# Single substitutions in a nanobody against a Microbacterium cupin

The target is an (S)-ureidoglycine aminohydrolase cupin domain-containing protein from Microbacterium, or possibly one domain of it.

Target sequence: MTAPVRPVHLPGPAALPLGPATVRADALTEGFREAEREDHLDLLNGLEVGVWEGTAGRFPARRDGYSEVCQILGGRATLHTDGGEPVELRAGDTIVMPTGWSGRWELHEPLRKLYVIVHDRRSPRGESSEVP

Starting nanobody: QVQLQESGGGLVQAGGSLRLSCAASGFTISDHIMGWYRQAPGKEREFVAAILKDGSTNYADSVKGRFTISRDNAKNTVYLQMNSLKPEDTAVYYCAAYIRVNGKREFYWGQGTQVTVSS

The site combines target strands, bearing acidic residues such as E36, E38 and E48, with target loops at R24–D26, L43–L44 and R122–S129. Numbering is sequential along each chain, and residues belong to the binder unless assigned to the target. All structures and effects on binding are computed predictions, not measurements. Each trial is compared with the reference, the best design so far.

## N58L

N58, in CDR2, only grazes target L41. What N58L produces is essentially unaltered predicted binding, and asparagine stays. Leucine brushes target L43 instead, apparently exchanging one marginal contact for another.

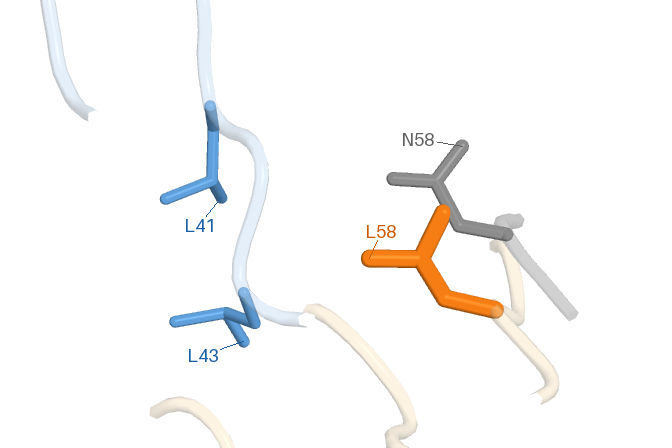
N58L with target L41 and L43, showing the old side chain in gray, the new in orange and target residues in blue. Here and below, any dashes link polar atoms that lie close in one sampled model; the discussion ignores those that don't recur across predictions.

## R100P

R100, in CDR3, rests against target E36 and forms salt bridges with target E36 and E38. With R100P, predicted binding suffers. The proline cannot be placed reliably, so any explanation is tentative, but it removes a complementary charge and may distort the loop.

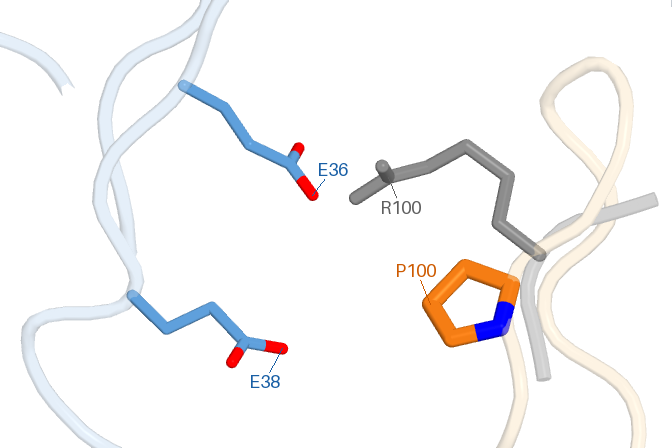
R100P with target E36 and E38.

## Y108N

Y108, in CDR3, lightly touches target E127. Y108N seems to leave computed affinity intact and is not retained. Asparagine finds no lasting partner, and L4 and F107 lose contacts with the target's C-terminal loop. The contacts do not explain why these losses are tolerated.

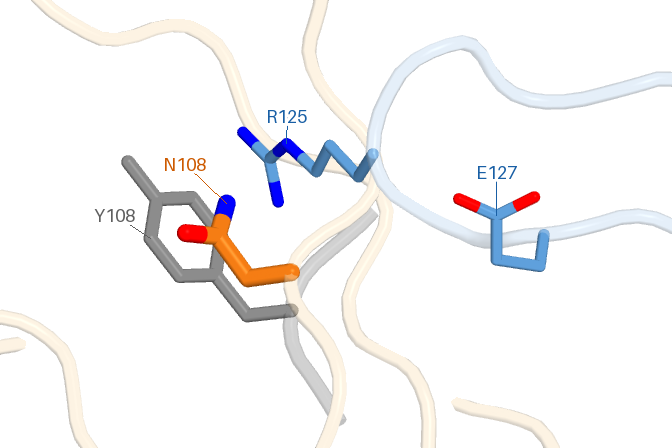
Y108N with target R125 and E127.

## N58Q

Glutamine lengthens by one methylene the N58 side chain, which just reaches target L41. In the N58Q variant, predicted recognition of the target is better, and it becomes the reference. Q58 hydrogen-bonds to the backbone of target L41 and L43, probably because its amide now spans the gap. Elsewhere, E44 gains packing against target R122, and N102 against target A25.

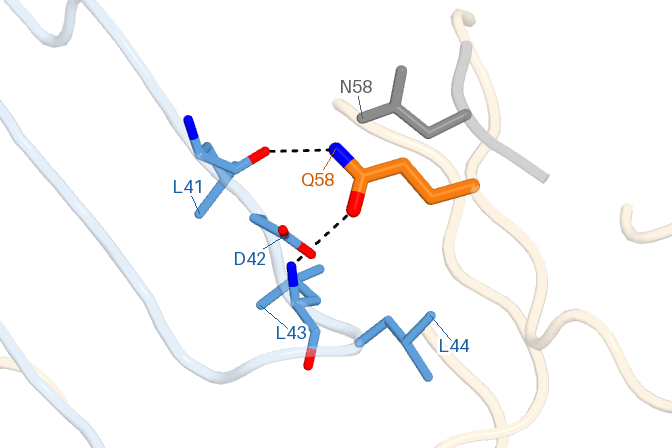
N58Q with target L41, D42, L43 and L44.

## K104Q

In the reference, K104 of CDR3 forms a salt bridge with target D26. In this binder, K104Q boosts predicted binding, making N58Q+K104Q the reference. Glutamine lies against target R62, D64 and Y66 and hydrogen-bonds to the backbone of that aspartate. The backbones of G103 and R105 gain bonds to target Y66, and R105 pairs with target E38. A neutral amide may sit more easily than lysine beside target R62, letting the loop settle.

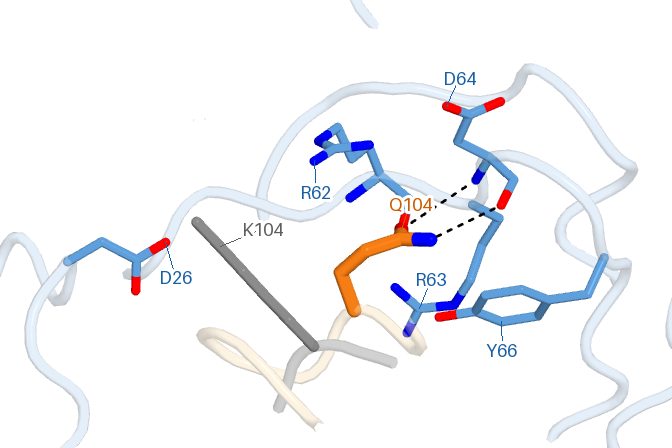
K104Q with target D26, R62, D64 and Y66.

## R105H

R105, in CDR3, forms salt bridges with target E38 and E48 and lies against target Y66, I117 and H119. What R105H produces is much weaker modelled binding. Histidine still contacts target Y66 and I117, but a hydrogen bond to target E48 replaces the salt bridges. Shorter and mostly uncharged, it probably complements the acidic patch poorly.

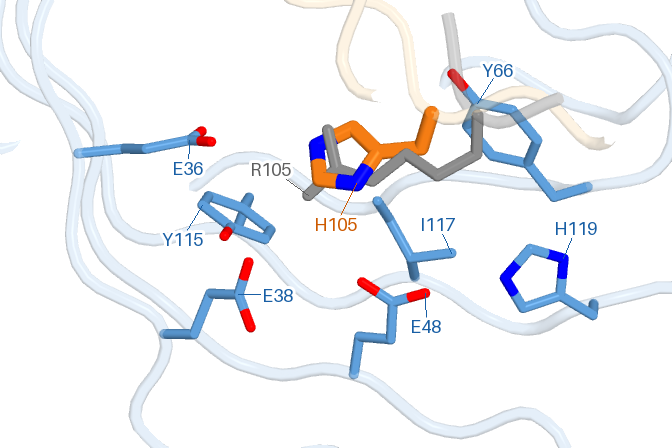
R105H with target E38, E48, Y66, I117 and H119.

## F107M

F107, in CDR3, sits against target P124. With F107M, predicted binding suffers greatly. Methionine merely skims the proline, and Q104 loses contact with target D64. A flat aromatic ring likely covers proline better than a flexible chain does.

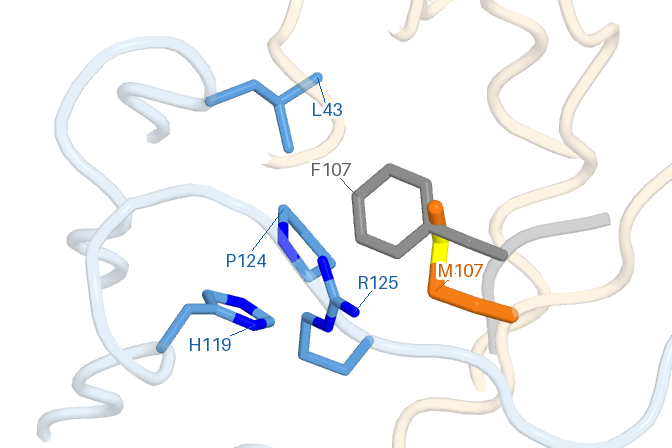
F107M with target L43, H119, P124 and R125.

## Q104S

Q104 contacts target R62, D64 and Y66, bonding to the aspartate's backbone. Q104S seems to diminish computed affinity. Serine bonds to the backbone of target R62 instead, and G103 loses its bond to target Y66. Although polar, serine appears too short to reproduce glutamine's packing.

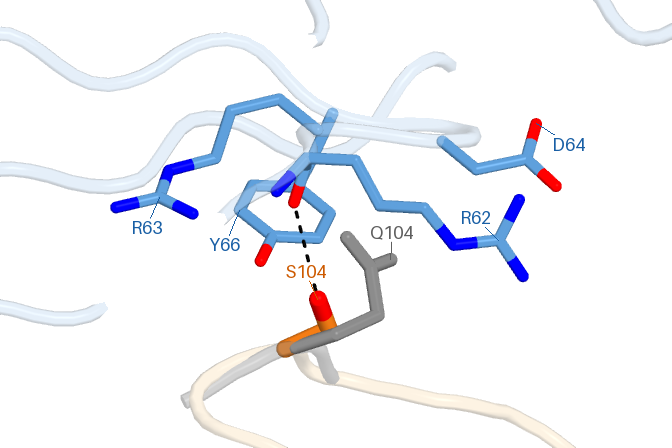
Q104S with target R62, R63, D64 and Y66.

## Q58Y

Q58 hydrogen-bonds to the main chain of target L41 and L43. In the Q58Y variant, predicted recognition is far poorer. Tyrosine makes no stable contact, and several polar interactions of CDR3 disappear. Its rigid ring presumably cannot place a polar group where the amide sits.

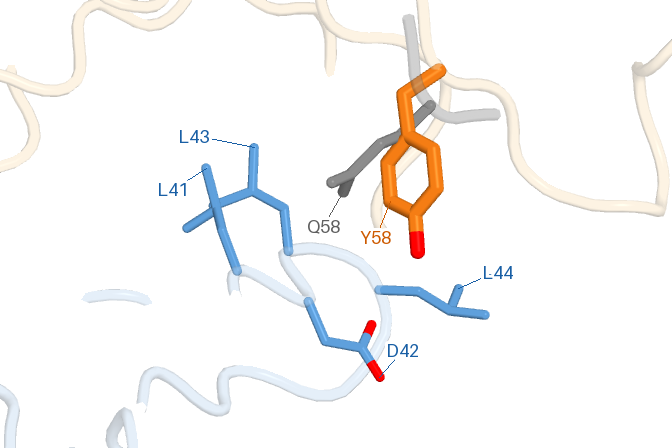
Q58Y with target L41, D42, L43 and L44.

## Y98P

Y98, near the base of CDR3, touches target L43, E48 and H119 and hydrogen-bonds to the latter two. In this binder, Y98P sharply reduces expected binding. Proline keeps only the contact with target L43. Loss of the ring and hydroxyl is a likely cause, perhaps compounded by backbone strain.

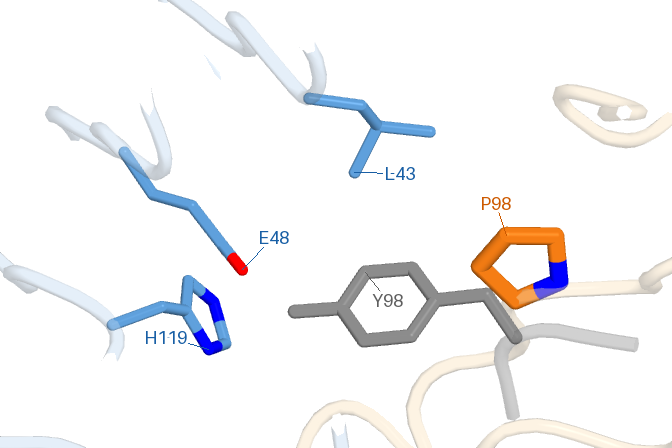
Y98P with target L43, E48 and H119.

## Q104V

Valine replaces Q104, which lies across target R62, D64 and Y66. What Q104V produces is far weaker predicted binding. Valine touches only target R62, G103 loses its bond to target Y66, and E106 approaches the like-charged target D64. Short like serine but lacking a hydrogen-bonding side chain, valine suggests that both reach and polarity matter here.

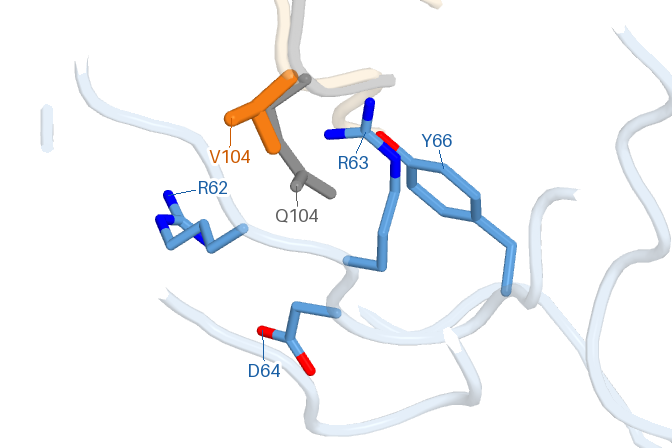
Q104V with target R62, R63, D64 and Y66.

## N102D

N102, in CDR3, bonds through its backbone to target R24, bonds to the backbone of target A25 and rests against target D26. With N102D, modelled binding suffers. Aspartate preserves these contacts but places a negative charge beside target D26. Repulsion may shift the loop, since G103 and Q104 lose their bonds to target Y66 and D64.

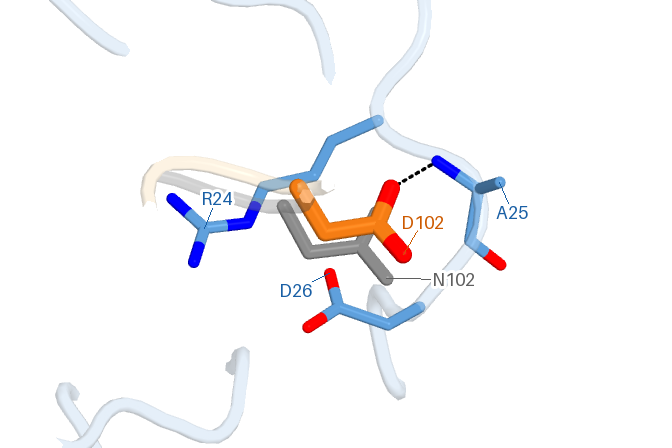
N102D with target R24, A25 and D26.

## Q58S

Serine replaces Q58, whose amide engages the backbone of target L41 and L43. Q58S seems to diminish predicted affinity greatly. Serine makes no persistent contact, presumably for lack of reach. Because no other contacts change, the result points to the importance of glutamine's own hydrogen bonds.

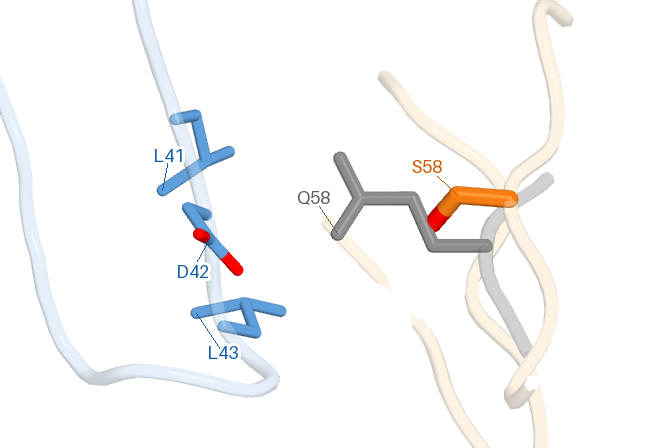
Q58S with target L41, D42 and L43.

## Q58E

Glutamate closely matches the shape of Q58, the partner of the target backbone at L41 and L43. In the Q58E variant, computed recognition is much poorer. The hydrogen bonds vanish, the carboxylate lies near target D42, and F47 and L52 lose packing against target L43 and L41, respectively. Charge repulsion and the missing hydrogen-bond donor probably both contribute.

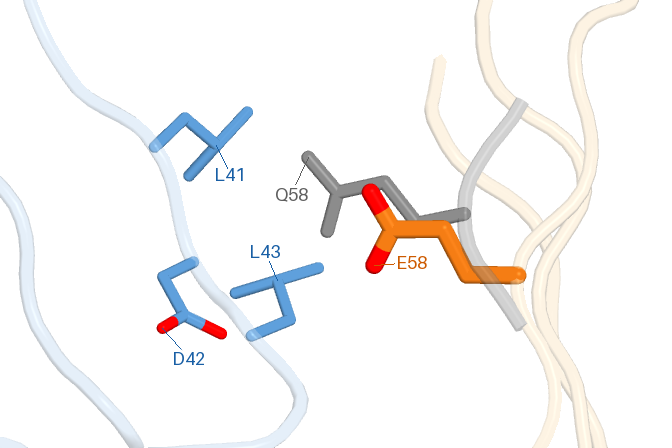
Q58E with target L41, D42 and L43.

## I33A

I33, in CDR1, leans against target L41. In this binder, I33A strongly boosts predicted binding, and I33A+N58Q+K104Q becomes the reference. Alanine scarcely reaches target L41 and L43, but Y98 now packs against the first and A50 against the second. Removing bulk may let these leucines seat more closely. This apparently outweighs the loss of Y98's packing against target E48 and of R100's salt bridges to target E38 and E48.

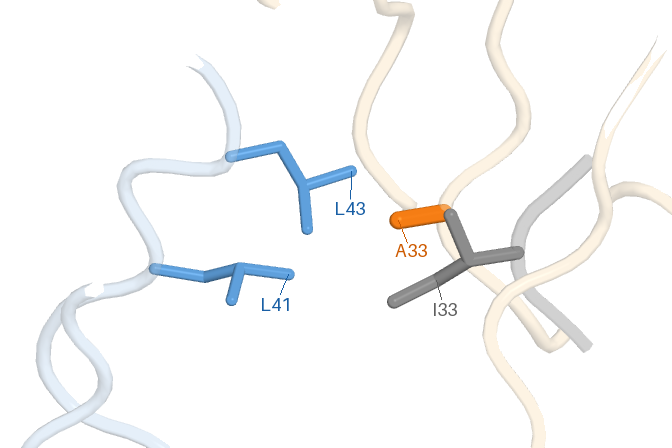
I33A with target L41 and L43.

## Y108G

In this reference, Y108 lies against target E127. What Y108G produces is about the same predicted binding, so tyrosine stays. Glycine makes no lasting contact, and F107 and W109 lose their backbone bonds with target E127. Restored salt bridges from R100 to target E38 and E48, and a bond from W109 to the backbone of target R125, may compensate.

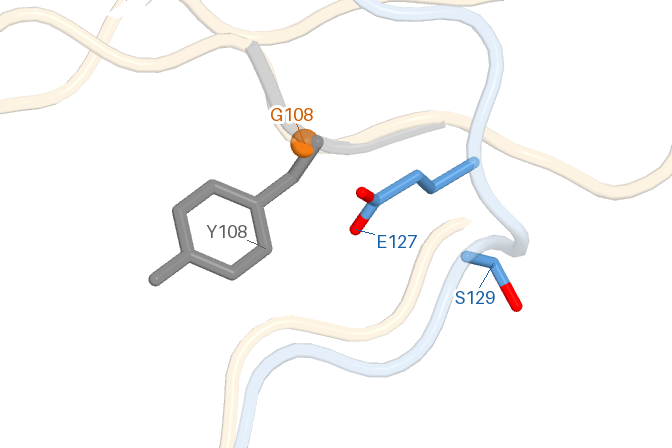
Y108G with target E127 and S129.

## R105H in the presence of I33A

R105 now forms salt bridges with target E36 and E48, hydrogen-bonds to target Y115 and contacts target Y66, I117 and H119. With R105H, predicted binding suffers in this background too. Histidine retains much of the packing and hydrogen-bonds to target E48, but forms no salt bridge, again suggesting a need for arginine's charge and length.

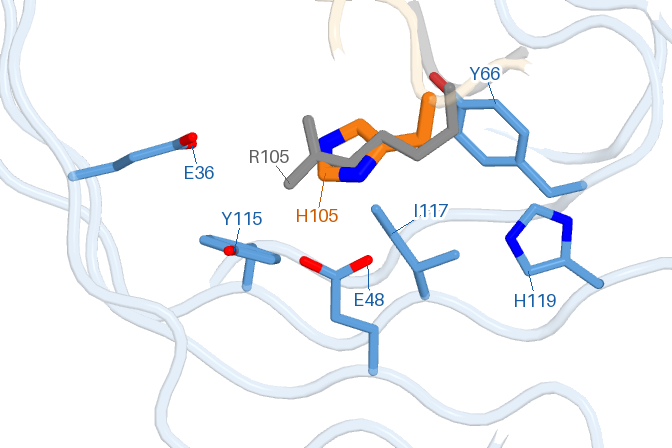
R105H with target E36, E48, Y66, Y115, I117 and H119.

## I33A+N58Q+K104Q

The best design of the series is I33A+N58Q+K104Q. It is predicted to bind far better than the starting nanobody, with a confidently modelled interface.

Final sequence: QVQLQESGGGLVQAGGSLRLSCAASGFTISDHAMGWYRQAPGKEREFVAAILKDGSTQYADSVKGRFTISRDNAKNTVYLQMNSLKPEDTAVYYCAAYIRVNGQREFYWGQGTQVTVSS

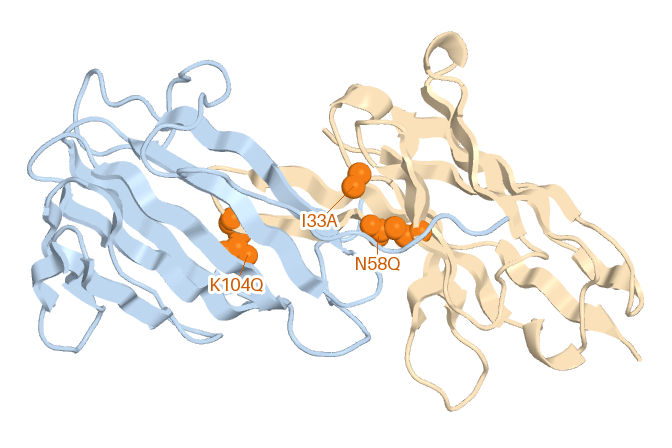
The final complex, with the target in pale blue, the binder in pale orange and the side chains of I33A+N58Q+K104Q as orange spheres.

The predictions favor a CDR3 that combines charge, aromatic packing and neutral amides. Arginines at 100 and 105 meet the target's glutamates, tyrosine at 98 bonds to target E48 and H119, and phenylalanine at 107 covers target P124. Asparagine at 102 suits the surroundings of target D26, while glutamine at 104 reaches the backbone of target D64. Position 108 tolerates both smaller residues tried.

Around target L41 and L43, the predictions favor glutamine at 58 to engage the exposed backbone, and a small residue at 33 that appears to leave room for neighboring packing. Framework residues also make contacts, notably F47 with target L43 and L44 and W109 with the target's C-terminal loop, although neither is varied here. The predictions argue against acidic side chains beside target D26 or D42, proline at 98 or 100, histidine at 105, methionine at 107, and replacements at 58 or 104 that lack glutamine's combination of reach, flexibility and hydrogen bonding.